Binding an exposed strand of a cupin domain protein

An exposed β-strand poses a mixed chemical problem: its backbone offers hydrogen bonds, while its side chains place greasy, polar and charged groups side by side. The target here, a cupin domain protein from Gammaproteobacteria, presents such a strand to a 76-residue minibinder. Structures and effects alike are computed, so each verdict rests on prediction rather than an assay.

Target sequence: MRAALLAAISLCLLSPLSHAENPLPPAHIASPEHYQVLLENAQVLVLKMVLKPGEADRPHRHGNETVYFQQGGQLTIQEDGGQTIVADVPDGHVMWHGAWQHQVRNSGDREVVAIIVEEKALRDVKRFP

Starting binder: GSIMIKKNKDGFRVFYNDDNDKYIEFEIPKPGKDEDEIIELFKEEFEKNGISPKVIEKMLKILRAAMELFKKEKKQ

A model of the two together, with the target as the first chain:
């Protein structure tokens, strides 16, 4: 865990999922046409996601995330190496998910707009007070 | 309310939150069941949790759509 964080390069890591082949990029790097950075600091990354009906992003990773659906809809989510999920959520819905890698498709007939707040790991220092 | 349906190898896991923060989670084991049986089990679980027939009809439409999407995703 801490060694993973130490690889700060580490940057991408270092989540449990980063031990696969190669860690997937963050959402806004993988699909800049669908994800806009609203805020980034040492504690959080805040993204705005927009998917029109039928659109899909590219496979990507998230840290622990809180998601607010400004405009809801139906999403089909393919977890990397895992389950297929269909979520149908109303406007204003809030959900939380631990760090994961996936691909998201808008499988409904409405534009989906979400605000995503990803938690960042605290900077790991080499001493333990 | 919101609904999330996860497909796994042994069936579906369903997560439902109504507008009043009531939460329902259950599994529908699929082996040996056709779609009508899956629909009846889904309906039965919602009824046991006091969900109105009107909401159940809406959620059944979503379940049917999800089952079609799972078939399409498998083929790709």

The binder's first strand pairs with the target backbone, Ile3 with Asp88, Ile5 with Val86 and Lys7 with Thr84, and its second helix covers those target residues. Below, residues numbered 74 or higher are the target's, and the rest are the binder's. Each mutant is built on and compared with the current lead, initially the starting binder.

Mutant 1 combines S2V and I3M. Ser2 touches target Val89 and His93, and Ile3 rests on Asp88. The predicted effect is negative. Val2 meets Pro90 and His93, Met3 keeps only the backbone bond, and Met4 leaves Ile85. Methionine may support the strand less well than β-branched isoleucine.

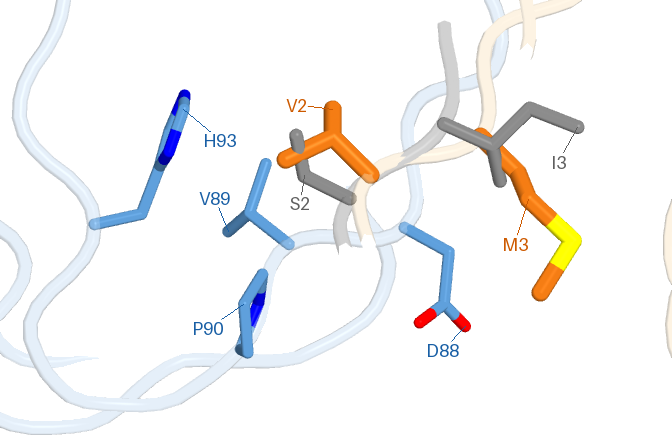
S2V and I3M near Asp88, Val89, Pro90 and His93, with old side chains gray, new ones orange and target residues blue. These views use one predicted model apiece and draw its polar contacts as dashes; some don't hold up in repeat predictions, and the text doesn't count them.

Mutant 2 carries K7Q, L69V and K71E. Lys7 pairs with target Thr84, Leu69 touches Val86, and Lys71 has no steady partner. Predicted affinity is higher, making this the current lead. Gln7 adds a hydrogen bond from its backbone to Gln83, Val69 stays on Val86, and Glu71 remains unengaged. The added bond may help, although no substitution is isolated.

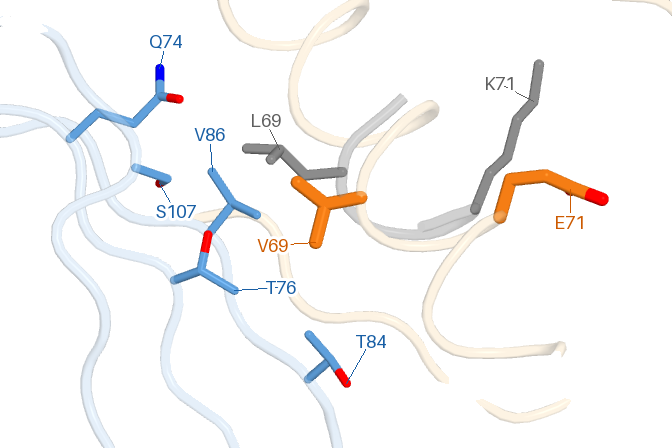
L69V and K71E, with target Thr76, Thr84 and Val86.

Mutant 3 introduces I3R, K6W and I62H. Both isoleucines lie against target Asp88, and Lys6 against Gln83 and Ile85. The combination is computed to be strongly unfavorable. The binder cannot be placed reliably, so contacts offer no explanation.

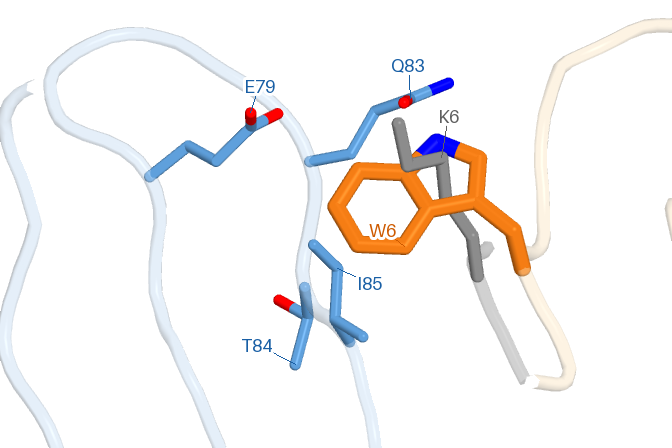
K6W, overlaid on the earlier pose, near target Gln83 and Ile85.

Mutant 4 makes I62L and A66G in the helix, where Ile62 meets target Asp88 and Ala66 meets Val86. Predicted affinity is far lower, and the binding geometry is uncertain. Glycine removes a methyl group and may loosen the helix, though leucine could also contribute.

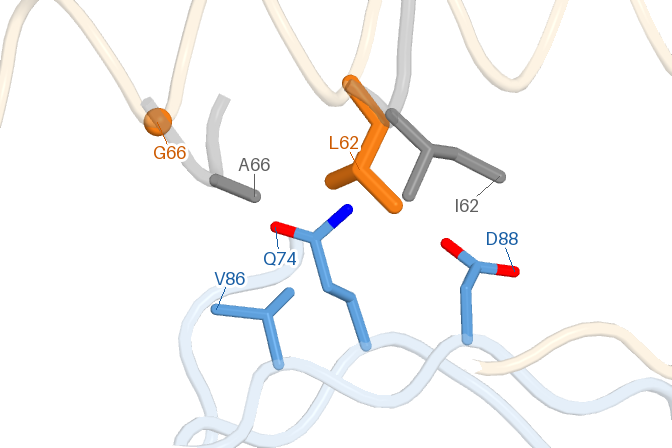
I62L and A66G, overlaid on the earlier pose, near target Gln74, Val86 and Asp88.

Mutant 5 has I3N, K6S and Q7T. Ile3 contacts target Asp88, Lys6 touches Gln83 and Ile85, and Gln7 bonds to Gln83 and Thr84. The predicted effect is strongly negative. Strand pairing survives and Ser6 hydrogen-bonds to Gln83, but position 7 loses its Gln83 bond, Asn3 loses the packing on Asp88, and helix contacts shift. New polar contacts may not repay the lost nonpolar surface.

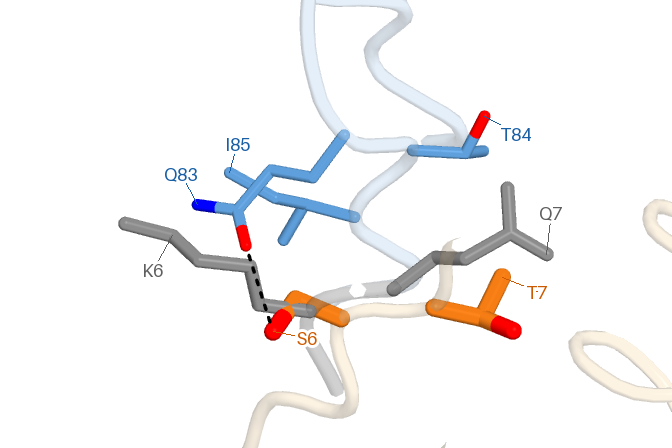
K6S and Q7T near target Gln83, Thr84 and Ile85, with the old binder overlaid on the new pose.

Mutant 6 brings K6Y, D19E and F70I. Lys6 lies along target Gln83 and Ile85, Phe70 covers Thr84 and Val86, and loop residue Asp19 has no lasting contact. Predicted affinity is much lower. No dependable complex emerges, leaving the loss of the Phe70 ring as just one possible cause.

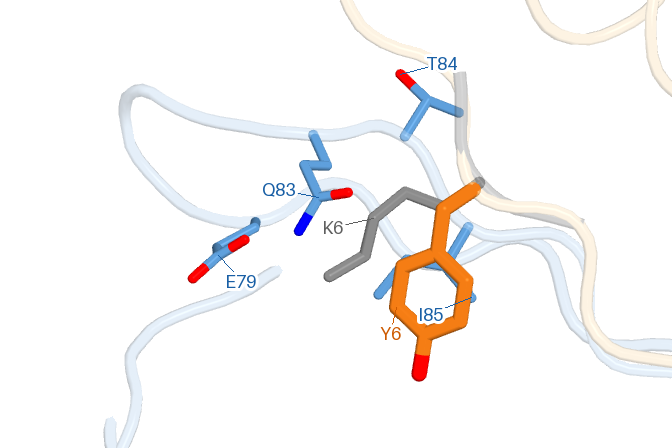
K6Y beside target Glu79, Gln83, Thr84 and Ile85.

Mutant 7 pairs S2N with Q7A. Ser2 touches target Val89 and His93, while Gln7 bonds to Gln83 and Thr84. The pair is computed to be unfavorable. Asn2 loses His93, Ala7 loses the Gln83 bond, and Val69 and Phe70 slip off Val86. Poorer anchoring at the strand's ends may let the helix shift.

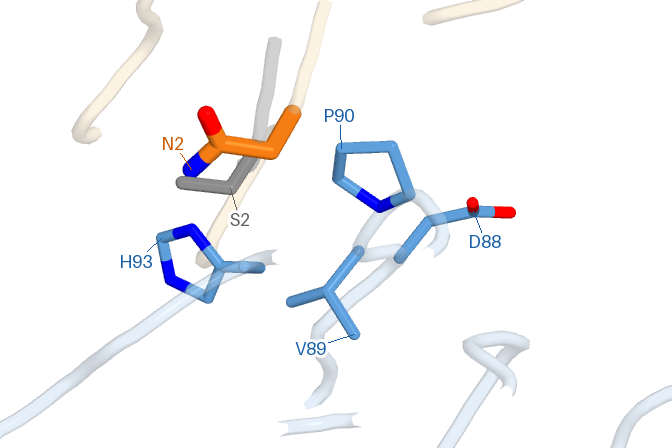
S2N beside target Val89, Pro90 and His93.

Mutant 8 applies I5Y, K6L and Q7S to the stretch that runs along target Gln83 through Val86. The predicted effect is large and negative. With the binder's placement unresolved, no particular contact can be blamed.

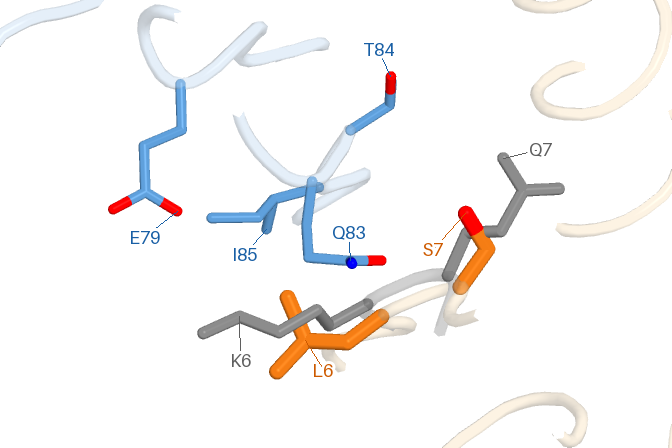
K6L and Q7S near target Gln83, Thr84 and Ile85.

Mutant 9 contains S2V, M4I and E73K. Ser2 meets target Val89 and His93, Met4 meets Ile85, and Glu73 meets Thr84. The set is computed to be favorable and joins the current lead. Val2 touches Pro90 and His93, Ile4 touches Ala87, and Lys73 stays on Thr84. Nonpolar β-branched residues plausibly suit both the strand and this patch, but S2V also appears in mutant 1 and cannot be credited alone.

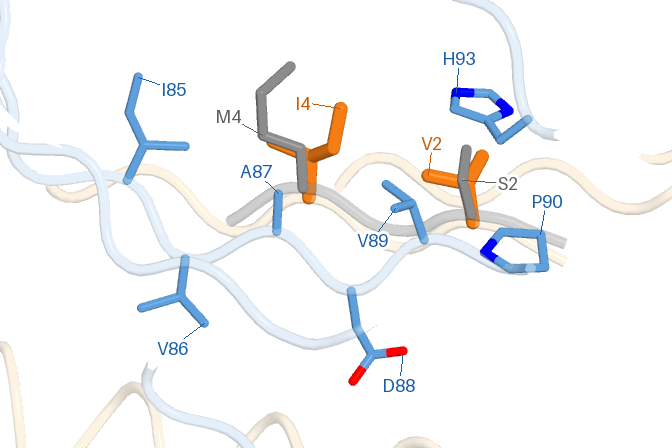
S2V and M4I along target Ile85 to Pro90 and His93.

Mutant 10 makes V2T and F70R. Val2 rests on target Pro90 and His93, and Phe70 on Thr84 and Val86. Predicted affinity is sharply lower. Thr2 keeps only His93, Arg70 trades the ring's packing for a hydrogen bond to the Gly82 backbone, and Lys58 gains a salt bridge to Asp88. Lost hydrophobic cover probably outweighs these polar gains.

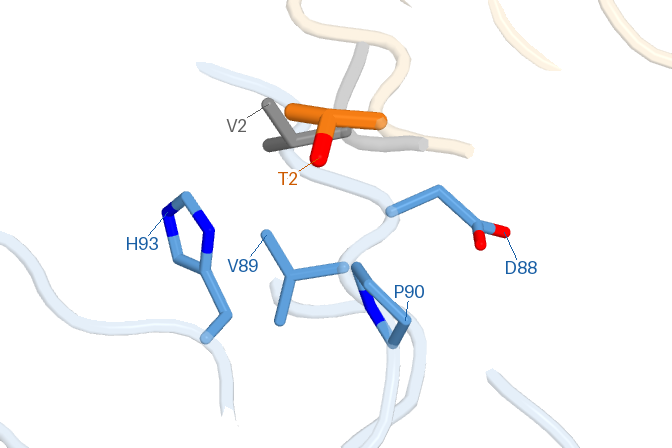
V2T near target Val89, Pro90 and His93.

Mutant 11 combines V2L, K6Y and A65K. Val2 touches target Pro90 and His93, Lys6 touches Gln83 and Ile85, and Ala65 grazes Gln74. Here the predicted effect is negative. Leu2 exchanges Pro90 for Val89, Tyr6 keeps the same partners, Lys65 reaches Gln74, and Gln7 loses its Gln83 bond. The extra bulk may disturb the strand's fit.

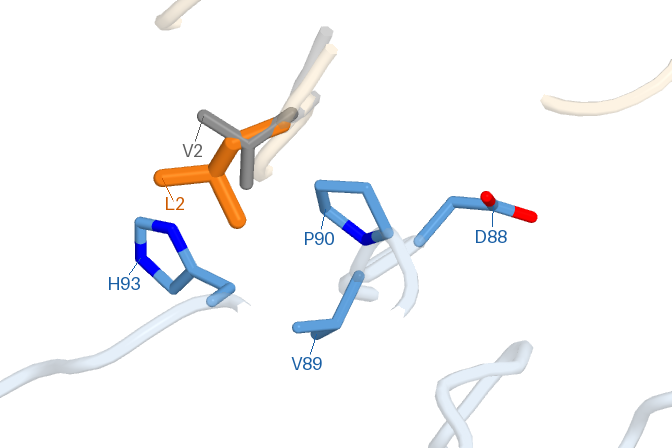
V2L near target Val89, Pro90 and His93, with the old binder overlaid on the new pose.

Mutant 12 uses V2I and A65I, again altering the valine on target Pro90 and His93 and the alanine by Gln74. Predicted affinity is lower. Ile2 adds Val89, Ile65 meets Gln74 and Lys58 bridges to Asp88, but Ile4 leaves Ala87. The contacts, mostly gains, do not readily explain the result.

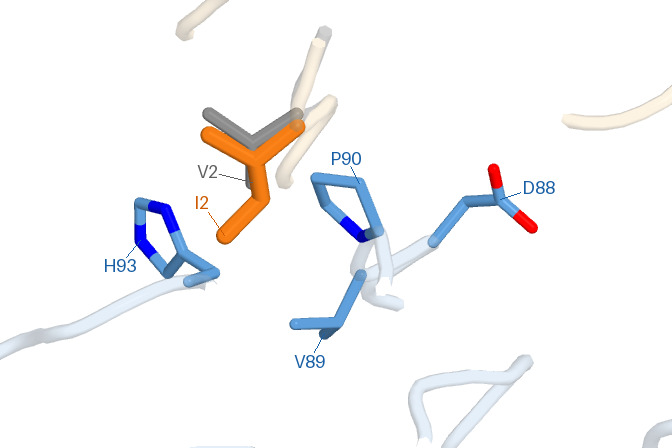
V2I beside target Val89, Pro90 and His93.

Mutant 13 carries I62M and K72E. Ile62 touches target Asp88, while Lys72 has no steady contact. The predicted effect is positive, and this becomes the current lead. Met62 spans Gln74, Val86, Ala87 and Asp88, Lys58 forms a salt bridge with Asp88, and Asn8 meets Gln83. Gln7 loses its Gln83 bond, Ala66 eases off Val86, and Lys73 leaves Thr84. Flexible methionine may fit this surface better, although a charge effect from the unengaged Glu72 remains possible.

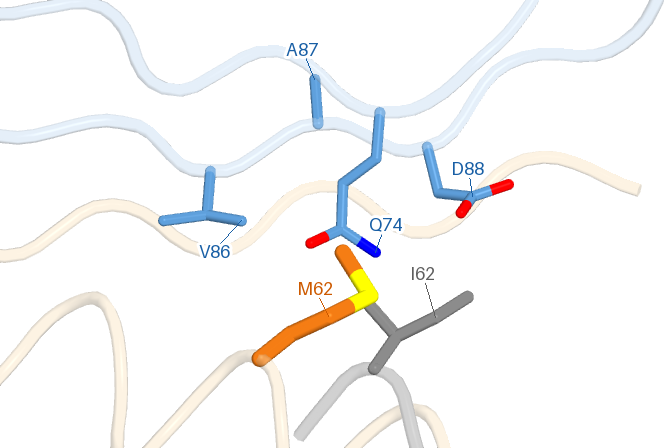
I62M among target Gln74, Val86, Ala87 and Asp88.

Mutant 14 introduces V2L, K58Y and M62W. Val2 touches target Pro90 and His93, Lys58 pairs with Asp88, and Met62 covers Gln74 and Val86 through Asp88. This is computed to be highly unfavorable. Leu2 adds Val89 and Trp62 keeps methionine's partners, but Tyr58 offers only a hydrogen bond to Asp88, and Ile4 leaves Ala87. Lost charge pairing and crowding are both plausible causes.

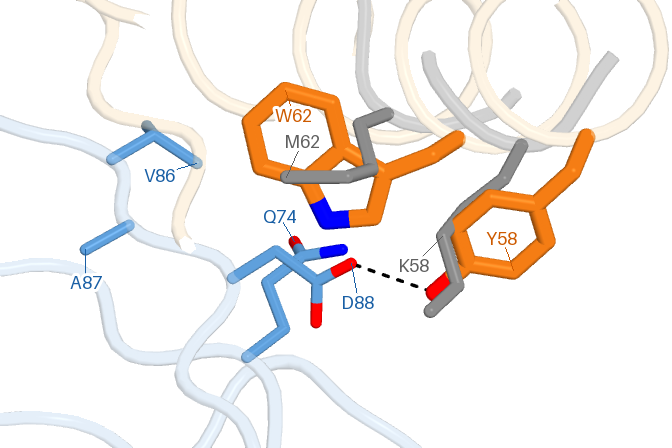
M62W and K58Y near target Gln74, Val86 and Asp88, with the old binder overlaid on the new pose.

Mutant 15 has K58T and K73T, replacing lysines that contact target Asp88 and Gln78, respectively. Predicted affinity is far lower, with no trustworthy arrangement of the complex. Threonine cannot form the Asp88 salt bridge and favors helices less than lysine, and either could matter.

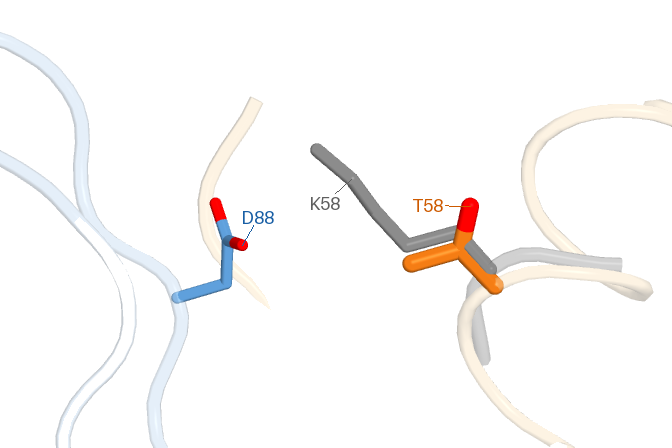
K58T, overlaid on the earlier pose, beside target Asp88.

Mutant 16 makes A66N and F70N. Ala66 lightly brushes target Thr84 and Val86, and Phe70 rests on Thr84. The predicted effect is strongly negative. Asn66 presses against both residues and bonds to the Thr84 backbone, but Asn70 scarcely reaches Thr84 and Val69 leaves Thr76. Burying a polar amide while removing the ring may cost more than the bond returns.

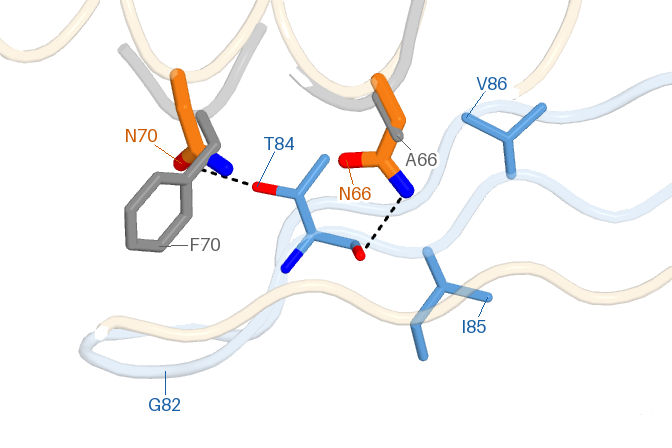
A66N and F70N near target Gly82, Thr84, Ile85 and Val86.

The best design overall is mutant 13, with far higher predicted affinity than the start. It accumulates S2V, M4I, K7Q, I62M, L69V, K71E, K72E and E73K, and its interface is modelled with confidence.

Final binder: GVIIIKQNKDGFRVFYNDDNDKYIEFEIPKPGKDEDEIIELFKEEFEKNGISPKVIEKMLKMLRAAMEVFEEKKKQ

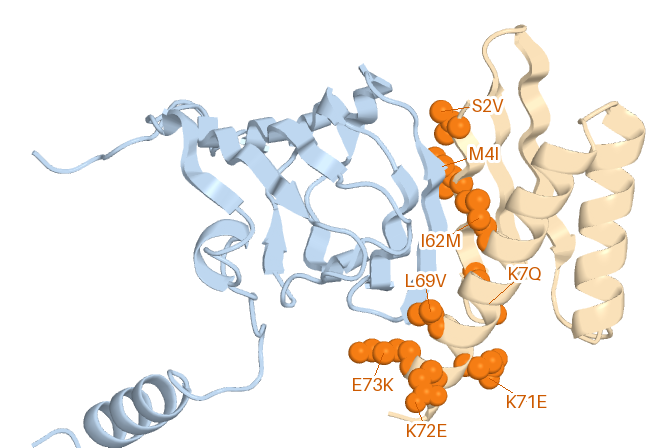
The final complex, with the target pale blue, the binder pale orange and side chains that differ from the start as orange spheres.

For this target, the predictions favor a binder strand whose positions 3, 5 and 7 pair with the backbones of Asp88, Val86 and Thr84. The preferred strand is nonpolar and β-branched from positions 2 to 5, with Val2 on target Pro90 and His93 and Ile4 on Ala87, followed by Lys6 along Gln83 and Ile85, and then Gln7. On the helix, they favor a positive charge at 58 for Asp88, flexible methionine at 62, small alanine at 66, and nonpolar Val69 and Phe70 over Thr84.

The predictions disfavor mutants with residues larger than valine at 2, replacements for Ile3, Lys6 or Phe70, rings at 62, neutral residues at 58, or glycine or asparagine at 66. Extra hydrogen bonds do not rescue mutants that surrender nonpolar packing. Because every mutant changes several residues, these preferences remain inferences from combinations.